# Editing an antibody Fv against a Hymenobacter DUF4168 protein

The target is a DUF4168 domain-containing protein from Hymenobacter, and the sequence used may represent just one domain. The site is largely helical, mixing hydrophobic side chains with polar and charged ones.

Target sequence: MKAKSYILLAVFALFSTTSVMAGGPGDSPLATRAKTMTQQIAAKTHLNEGQYLKVKQLNLQMLTAVETLKKQRNMDTEAVDKQMAEIQDHYEWDLAAILWPRQMVAYREAKASMTAVNLR

Starting Fv: VH: EVQLVESGGGLVQPGGSLRLSCAASGYTISDYWMNWVRQAPGKGLEWVGDIDPRNNKINYNQNFKDRFTISRDKSKNTAYLQMNSLRAEDTAVYYCARRNRGGGDGDASYYWGQGTLVTVSS VL: DIQMTQSPSSLSASVGDRVTITCRASESVRGLLFNYLNWFQQKPGKAPKLLIYSADTLQSGVPSRFSGSGSGTDFTLTISSLQPEDFATYYCHQSYSTYRAFGQGTKVEIK

Backbone model:
């Protein structure tokens, strides 16, 4: 029996626990997280201004899709894992359409070096 | 300035083999997706397969994966389509095409060669 | 595999007519931002030419009378005022799945 760990999706959450906003007026927590993820990707891949804006938009949509999925109460763990994998596949497919091939290699190398921590 | 030139087409008997070449100039072939597409006389376009430049994985149309092999040679800036166990139904013009995936504009721009004719006939 | 179905298979039209071609994918070809649906034009004896990518984005150098629309599974190519040089065969193409696919084509002929 293989334990499924969709927690490996935490590859984009290098500082995710510090990105949670207090409940005040202003930007949404997802928009703040999307900005942080985009800055981290930009540091690894050297995005131009147009790429940066598109990656930020993509990150916000990915985080929104993940949050929507987490709020579903009528799905079992296996269905959640499948949909989470689909979101990640869609994200990387769209990202590959924004980045040049060499930038995409740098992204995948940075992703591969990440270690999920204390997600149980 | 980007050019793709297919070659290696010709007449071959059923059961035979043929290797097509796609010579690229004006860019480095390993930096972009390369596709093979064919068109039988009077018929539509049929995707044969492609090479992903990021991980060098090759994807095939399931109808061809047992008989056709896609490869490339970086030193010659050339992609290849090896076709084995050829049938009359494989008679077609074969195109190579570069896909401009990436660069901030989504899935954009193809550059196509002019095609090379393969005729499979006894 | 994602199958692509075009309609109609052929049509006859006059110069100046509005022409509409549809394409349906058996599964969604949309990522989070992009629809991976392209339109090609092909004239006899020539290689295909890209007209529209990402469902609705006009390729550079393509006349503005061409437009694309749709999302997910249902897509449309429109030629707002047909010109003599537009008589050709048009193909939709999905580049989303591992196994790319073309539609069967739509031949646009002079009436």

All structures and binding changes described here are a model's predictions, not experimental observations. Numbering is sequential along each chain and follows no antibody scheme. Binder residues are marked heavy-chain or light-chain, and unmarked residues belong to the target. Each round is compared with the parent sequence, the best design up to that point.

## Round 1: light-chain Tyr36→Arg

This CDR-L1 edit leaves predicted binding about level. The tyrosine packs on Trp93 and Ala97 and hydrogen-bonds to Asp94 and the Trp93 backbone. Arginine still lies against Trp93 and forms a salt bridge with Asp94, although heavy-chain Gly104 loses a backbone hydrogen bond to Ile98. One polar partner for the carboxylate apparently substitutes for another. The parent sequence keeps tyrosine.

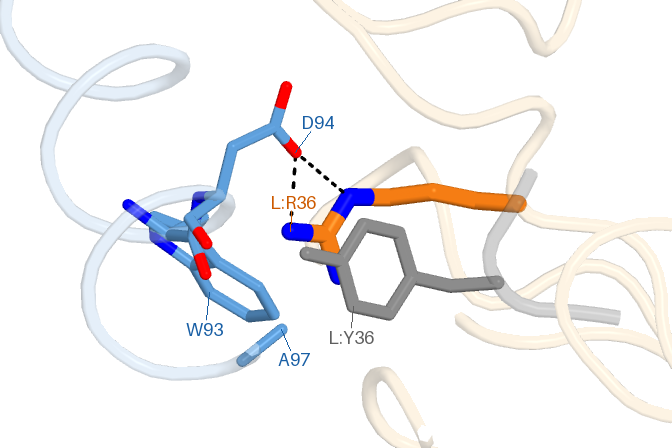
Light-chain Tyr36→Arg beside Trp93, Asp94 and Ala97, with the old side chain gray, the new one orange and target residues blue. Throughout, dashed lines are the polar contacts of just the one model drawn; a bond that most other predictions lack is treated as absent in the text.

## Round 2: light-chain Leu33→Phe

Phenylalanine at this CDR-L1 position scores below the parent sequence. The leucine rests on Gln57 and Leu58 while its backbone hydrogen-bonds to Asp94. The variant cannot be placed reliably, so a poor fit for the larger, rigid ring is only a possible explanation. Leucine stays.

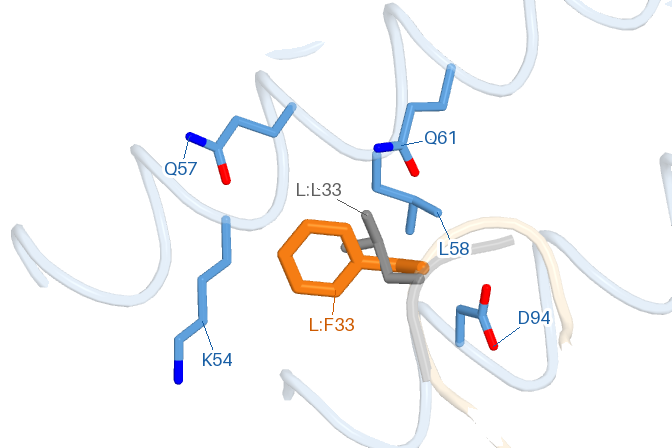
Light-chain Leu33→Phe near Gln57, Leu58 and Asp94.

## Round 3: light-chain Leu32→Arg

The result is a large predicted loss, and the edit is dropped. This CDR-L1 leucine nestles among Leu58, Met62, His90 and Tyr91, with another backbone hydrogen bond to Asp94. The model finds no dependable arrangement for the variant, but burying a charge in such a mostly hydrophobic patch would plausibly be costly.

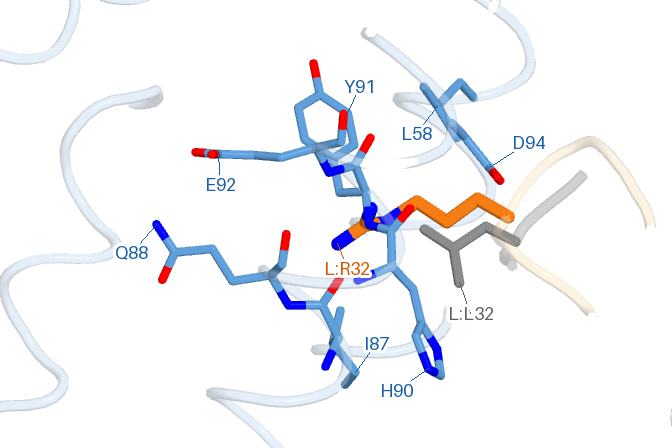
Light-chain Leu32→Arg, overlaid on the earlier design's pose, near Leu58, His90, Tyr91 and Asp94.

## Round 4: heavy-chain Arg54→Tyr

This CDR-H2 edit is computed to be favorable and enters the parent sequence. The arginine sits near Arg108, an encounter between like charges. Tyrosine instead packs against Ala96, Trp100, Pro101 and Met104 and hydrogen-bonds to the backbones of Ala96 and Leu99. Heavy-chain Pro53 also gains contact with Pro101. The benefit probably combines relief of repulsion with a ring and hydroxyl suited to a nonpolar surface edged by backbone groups.

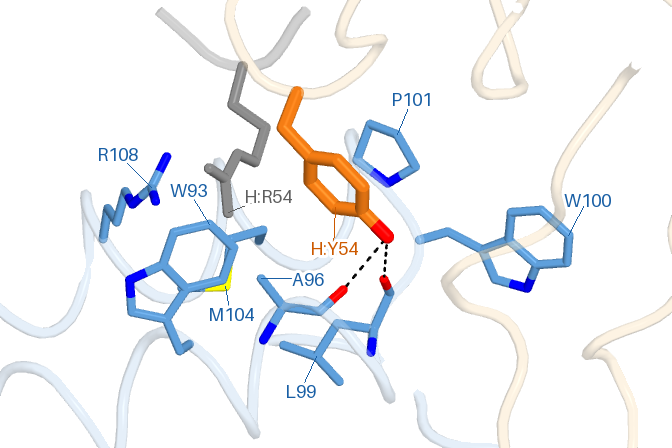
Heavy-chain Arg54→Tyr with Ala96, Leu99, Trp100, Pro101, Met104 and Arg108.

## Round 5: heavy-chain Arg101→Phe

The variant scores far below the parent sequence and is set aside. In CDR-H3, the arginine lies along Trp93 and Ala97 and hydrogen-bonds to the Trp93 backbone, whereas phenylalanine only grazes Ala97. A long, flexible side chain with a polar tip seems to reach surfaces that the ring cannot.

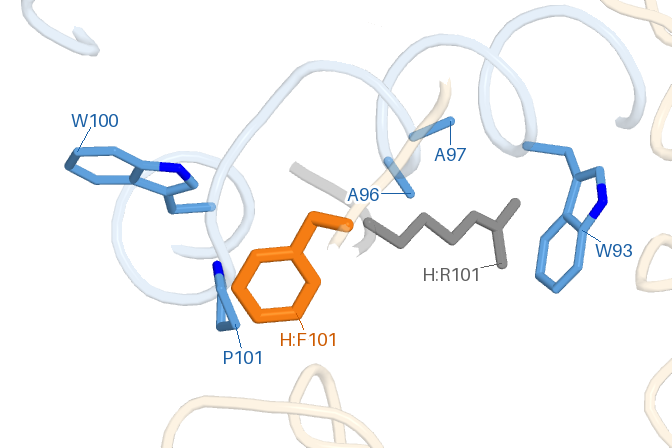
Heavy-chain Arg101→Phe near Trp93, Ala97 and Trp100.

## Round 6: heavy-chain Gly104→Ala / light-chain Phe34→Tyr / light-chain Tyr36→Leu

Together these edits are computed to be strongly unfavorable, and none is kept. In the parent sequence, the CDR-H3 glycine makes a backbone hydrogen bond with Ile98. In CDR-L1, the phenylalanine covers Asp94, Ala97 and Ile98, and the tyrosine hydrogen-bonds to Asp94 and the Trp93 backbone, which a leucine side chain cannot do. The variant's placement is uncertain, and no single edit can be blamed.

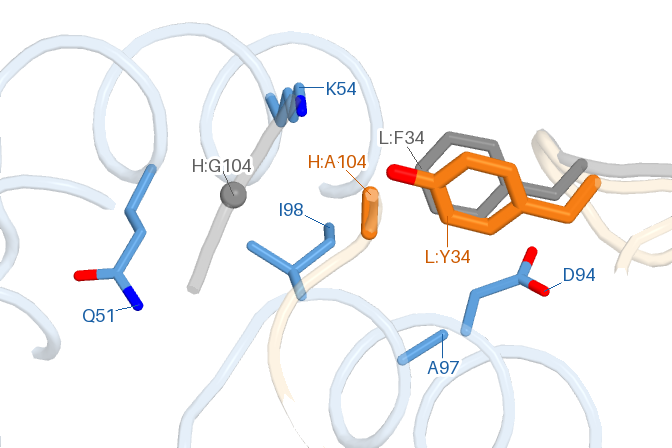
Light-chain Phe34→Tyr and heavy-chain Gly104→Ala near Lys54, Asp94, Ala97 and Ile98.

## Round 7: heavy-chain Tyr32→Phe

Removing this CDR-H1 hydroxyl makes little predicted difference. Either ring packs on Trp100, suggesting that the aromatic surface is what counts here. Light-chain Tyr36 picks up a hydrogen bond to the Asp94 backbone without evident benefit, and the parent sequence is unchanged.

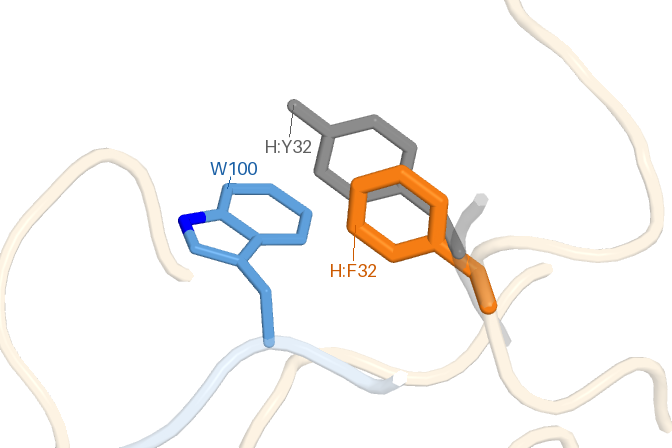
Heavy-chain Tyr32→Phe beside Trp100.

## Round 8: heavy-chain Gly104→Asp

Aspartate in this part of CDR-H3 brings a predicted loss. The glycine's backbone hydrogen bond with Ile98 disappears, and the new residue finds no lasting partner on the target. A short, charged side chain may disturb the loop while offering nothing in return. Glycine remains.

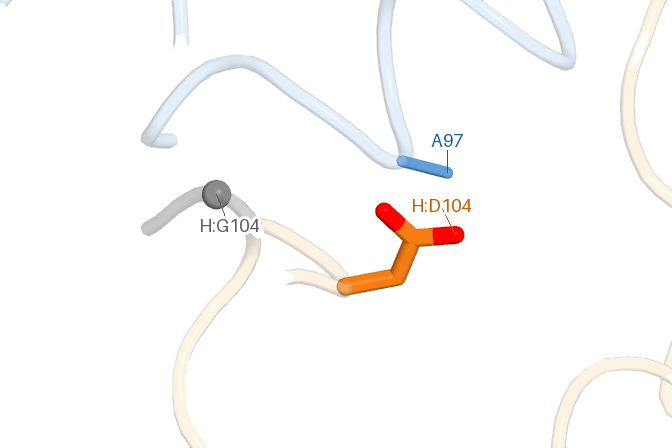
Heavy-chain Gly104→Asp near Ala97, with the old binder overlaid on the new pose.

## Round 9: light-chain Tyr36→Asp

This variant scores below the parent sequence and is discarded. Aspartate hydrogen-bonds to Trp93 but gives up the tyrosine's bond to Asp94 and its packing on Ala97. A carboxylate is presumably a poor neighbor for Asp94. The heavy chain also resettles, gaining some packing while heavy-chain Tyr54 loses its hydrogen bonds to the target backbone.

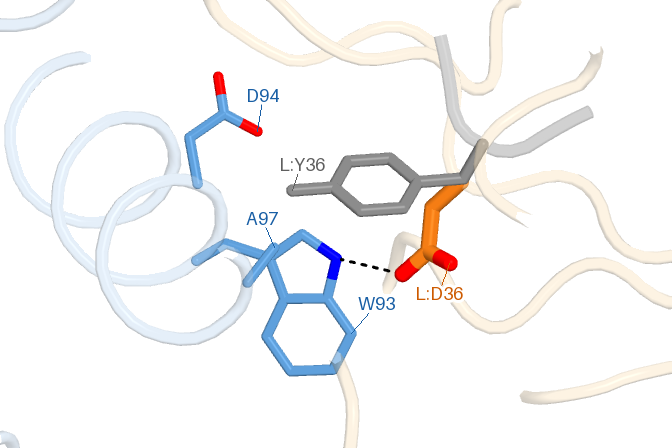
Light-chain Tyr36→Asp with Trp93, Asp94 and Ala97.

## Round 10: light-chain Phe34→Leu

The smaller side chain is computed to be unfavorable. Leucine still touches Asp94 and adds a backbone hydrogen bond to it, while light-chain Leu32 gains contact with Gln61. However, the ring's packing on Ala97 and Ile98 is gone, which suggests that breadth matters as well as hydrophobicity. Phenylalanine is retained.

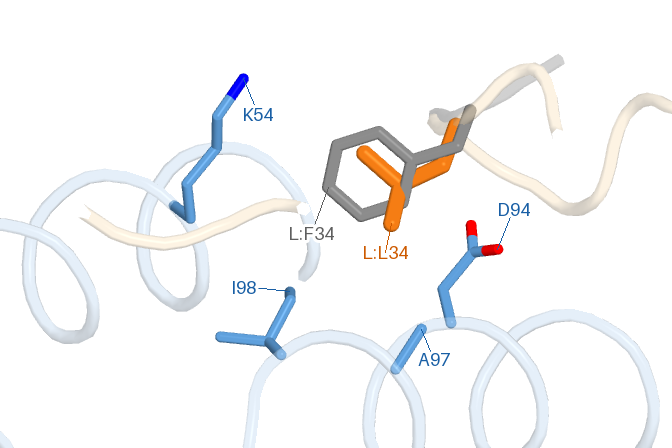
Light-chain Phe34→Leu near Asp94, Ala97 and Ile98.

## Round 11: heavy-chain Gly104→Arg

Arginine scores about the same as the parent sequence and is not adopted. The backbone hydrogen bond with Ile98 gives way to packing on Asn48 and Gly50. Glycine is therefore not indispensable: unlike aspartate, the longer side chain finds new contacts, which may offset the lost bond.

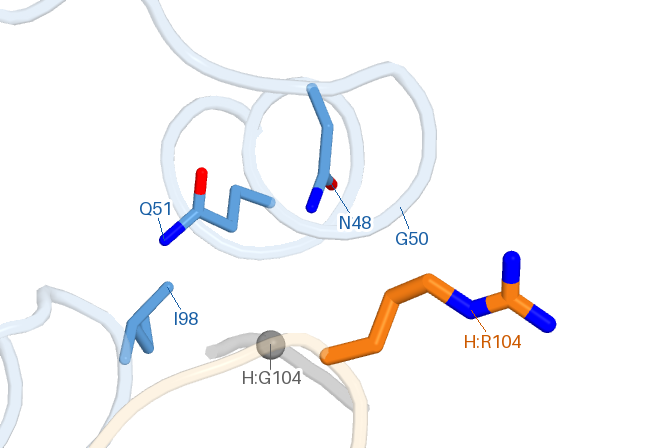
Heavy-chain Gly104→Arg near Asn48, Gly50 and Ile98.

## Round 12: light-chain Gly31→Ser

A predicted gain follows, and serine joins heavy-chain Tyr54 in the parent sequence. The CDR-L1 glycine only brushes His90 and Asp94, whereas serine packs on the histidine and hydrogen-bonds to the aspartate. A small side chain appears to fill unused space, and it may also steady the loop.

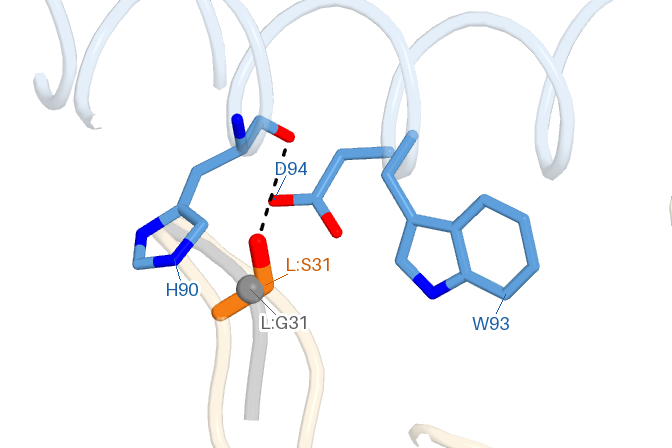
Light-chain Gly31→Ser beside His90, Trp93 and Asp94.

## Round 13: light-chain Phe34→Lys

Lysine scores far below the parent sequence and is rejected. It forms a salt bridge with Asp94 but abandons Ala97 and Ile98, and light-chain Leu33 loses contact with Gln57. As with leucine in round 10, a new polar interaction seems unable to repay the loss of the ring's packing.

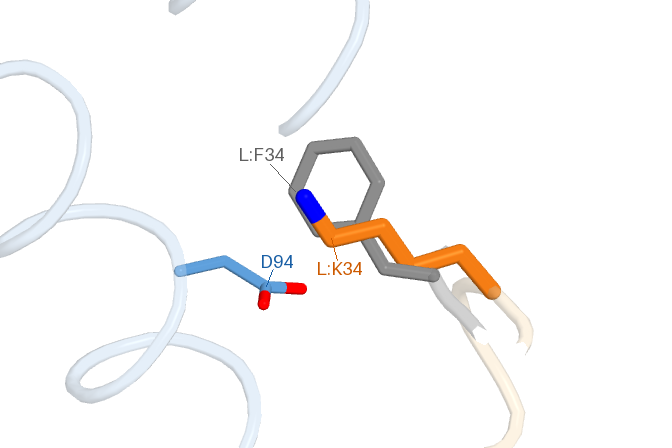
Light-chain Phe34→Lys near Asp94, with the old binder overlaid on the new pose.

## Round 14: light-chain Tyr36→Phe

Deleting the hydroxyl causes a large predicted loss, so tyrosine stays. The ring still packs on Trp93 and Ala97 and lies against Asp94, but it can no longer hydrogen-bond to that carboxylate. Covering a charge without supplying a partner is a likely cost, one that arginine avoids in round 1. The same edit is neutral at heavy-chain position 32, where the contact is packing alone.

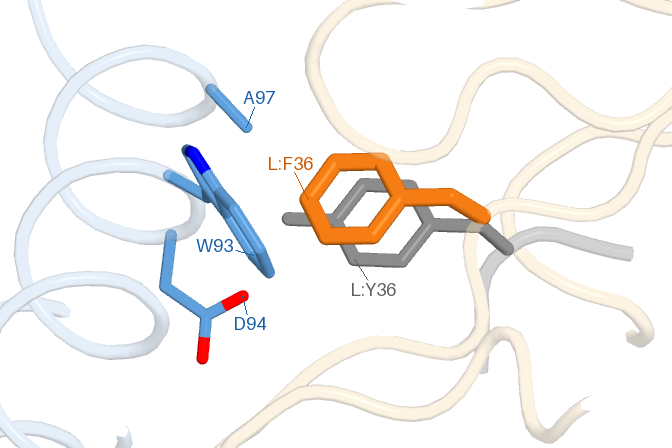
Light-chain Tyr36→Phe with Trp93, Asp94 and Ala97.

## Round 15: light-chain Tyr36→Pro

Proline is computed to be unfavorable and is not kept. It makes no persistent target contact, forfeiting both the tyrosine's packing and its bond to Asp94, and light-chain Leu33 slips off Gln57. The loss is nevertheless smaller than with phenylalanine, perhaps because proline does not cover the unpartnered carboxylate.

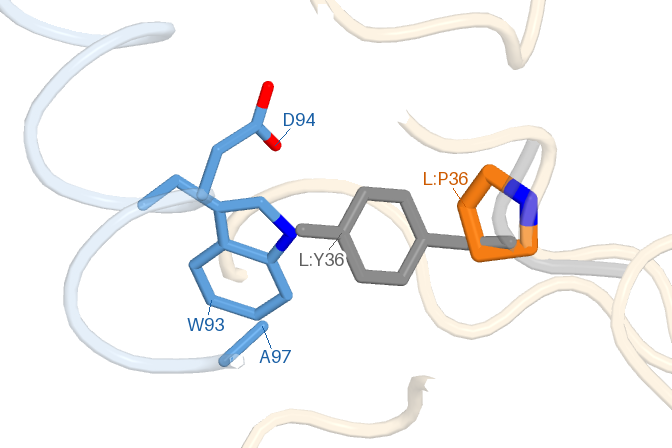
Light-chain Tyr36→Pro near Trp93, Asp94 and Ala97.

## Round 16: heavy-chain Gly102→Phe / light-chain Ser31→Ala / light-chain Thr98→Ser

The combination scores above the parent sequence, and all three edits are carried forward. In CDR-H3, the glycine skims the stretch from Ala97 to Trp100, whereas phenylalanine packs on Ala97 and makes a backbone hydrogen bond with it. Light-chain Ala31 keeps the contact with His90 but loses serine's bond to Asp94. Light-chain position 98, in CDR-L3, has no stable target contact before or after.

Elsewhere, heavy-chain Asp31 gains packing on Trp100, heavy-chain Tyr54 on Leu99, and light-chain Phe34 on Lys54. Closer packing overall could explain the predicted gain, but the share of each edit is unknown.

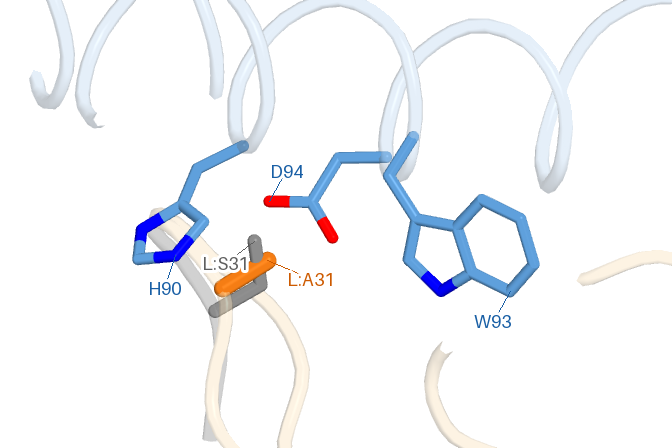
Light-chain Ser31→Ala beside His90, Trp93 and Asp94.

## Round 17: heavy-chain Arg101→Phe / heavy-chain Gly104→Asp / light-chain Arg30→Ser

This set produces a large predicted loss and is discarded. Heavy-chain position 101 trades packing on Trp100 for Ala97. Heavy-chain position 104 loses its backbone hydrogen bond, now made to Asn48, and only glances off Trp100. Light-chain position 30, in CDR-L1, hardly reaches His90 with either residue.

Heavy-chain Tyr54 also loses its packing on Leu99 and Trp100, and light-chain Phe34 leaves Lys54. Both heavy-chain edits score poorly alone in earlier rounds, making them likely contributors, while the light-chain edit's effect is unresolved.

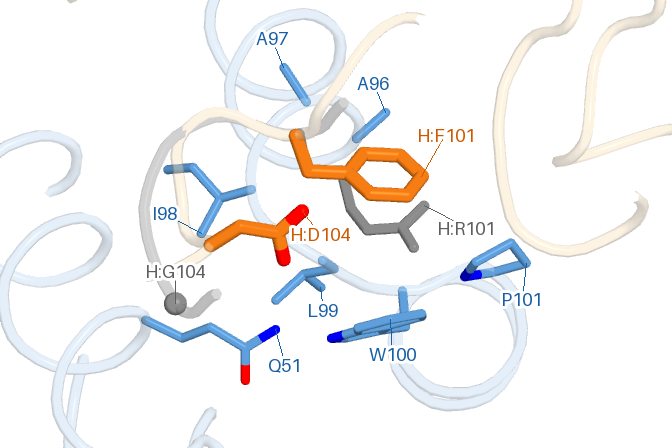
Heavy-chain Arg101→Phe and heavy-chain Gly104→Asp near Ala97, Ile98 and Trp100.

## The resulting design

The best design comes from round 16. It scores far above the starting Fv, and its interface is modelled with confidence. Relative to the start, it carries heavy-chain Arg54→Tyr / Gly102→Phe and light-chain Gly31→Ala / Thr98→Ser.

Final Fv: VH: EVQLVESGGGLVQPGGSLRLSCAASGYTISDYWMNWVRQAPGKGLEWVGDIDPYNNKINYNQNFKDRFTISRDKSKNTAYLQMNSLRAEDTAVYYCARRNRFGGDGDASYYWGQGTLVTVSS VL: DIQMTQSPSSLSASVGDRVTITCRASESVRALLFNYLNWFQQKPGKAPKLLIYSADTLQSGVPSRFSGSGSGTDFTLTISSLQPEDFATYYCHQSYSSYRAFGQGTKVEIK

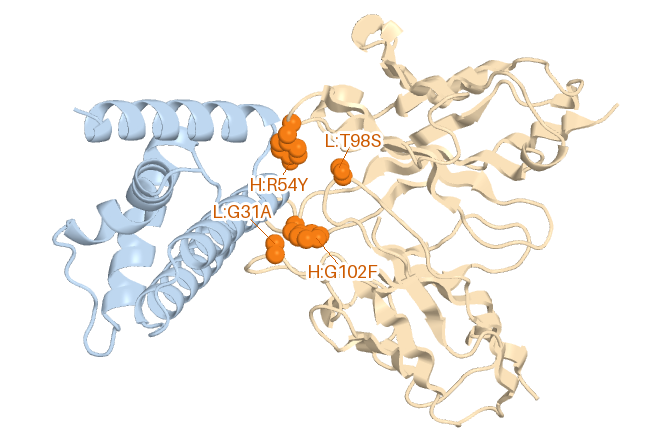
The whole final complex, with the target pale blue, the binder pale orange and side chains that differ from the start as orange spheres.

## What this target wants from a binder

The predictions favor a CDR-L1 that combines close packing with polar partners for Asp94. Leucines suit light-chain positions 32 and 33, against Leu58 and its neighbors, and light-chain Phe34 covers Ala97 and Ile98. Light-chain position 36 calls for a long hydrogen-bond donor that reaches Asp94, either tyrosine or arginine. At light-chain position 31, a small side chain against His90 is favored, with serine tested alone and alanine only in combination.

On the heavy chain, the predictions favor Tyr54 beside the target's Pro101 and Met104, an aromatic ring at position 32 against Trp100, and arginine at position 101. Heavy-chain Phe102 is supported only as part of a group, while heavy-chain position 104 accepts glycine or arginine.

The modelled losses argue against a charge at light-chain position 32, a bulkier ring at light-chain position 33, phenylalanine at heavy-chain position 101, and aspartate at light-chain position 36 or heavy-chain position 104. They argue strongly against removing the hydroxyl of light-chain Tyr36 or trading the packing of light-chain Phe34 for a salt bridge.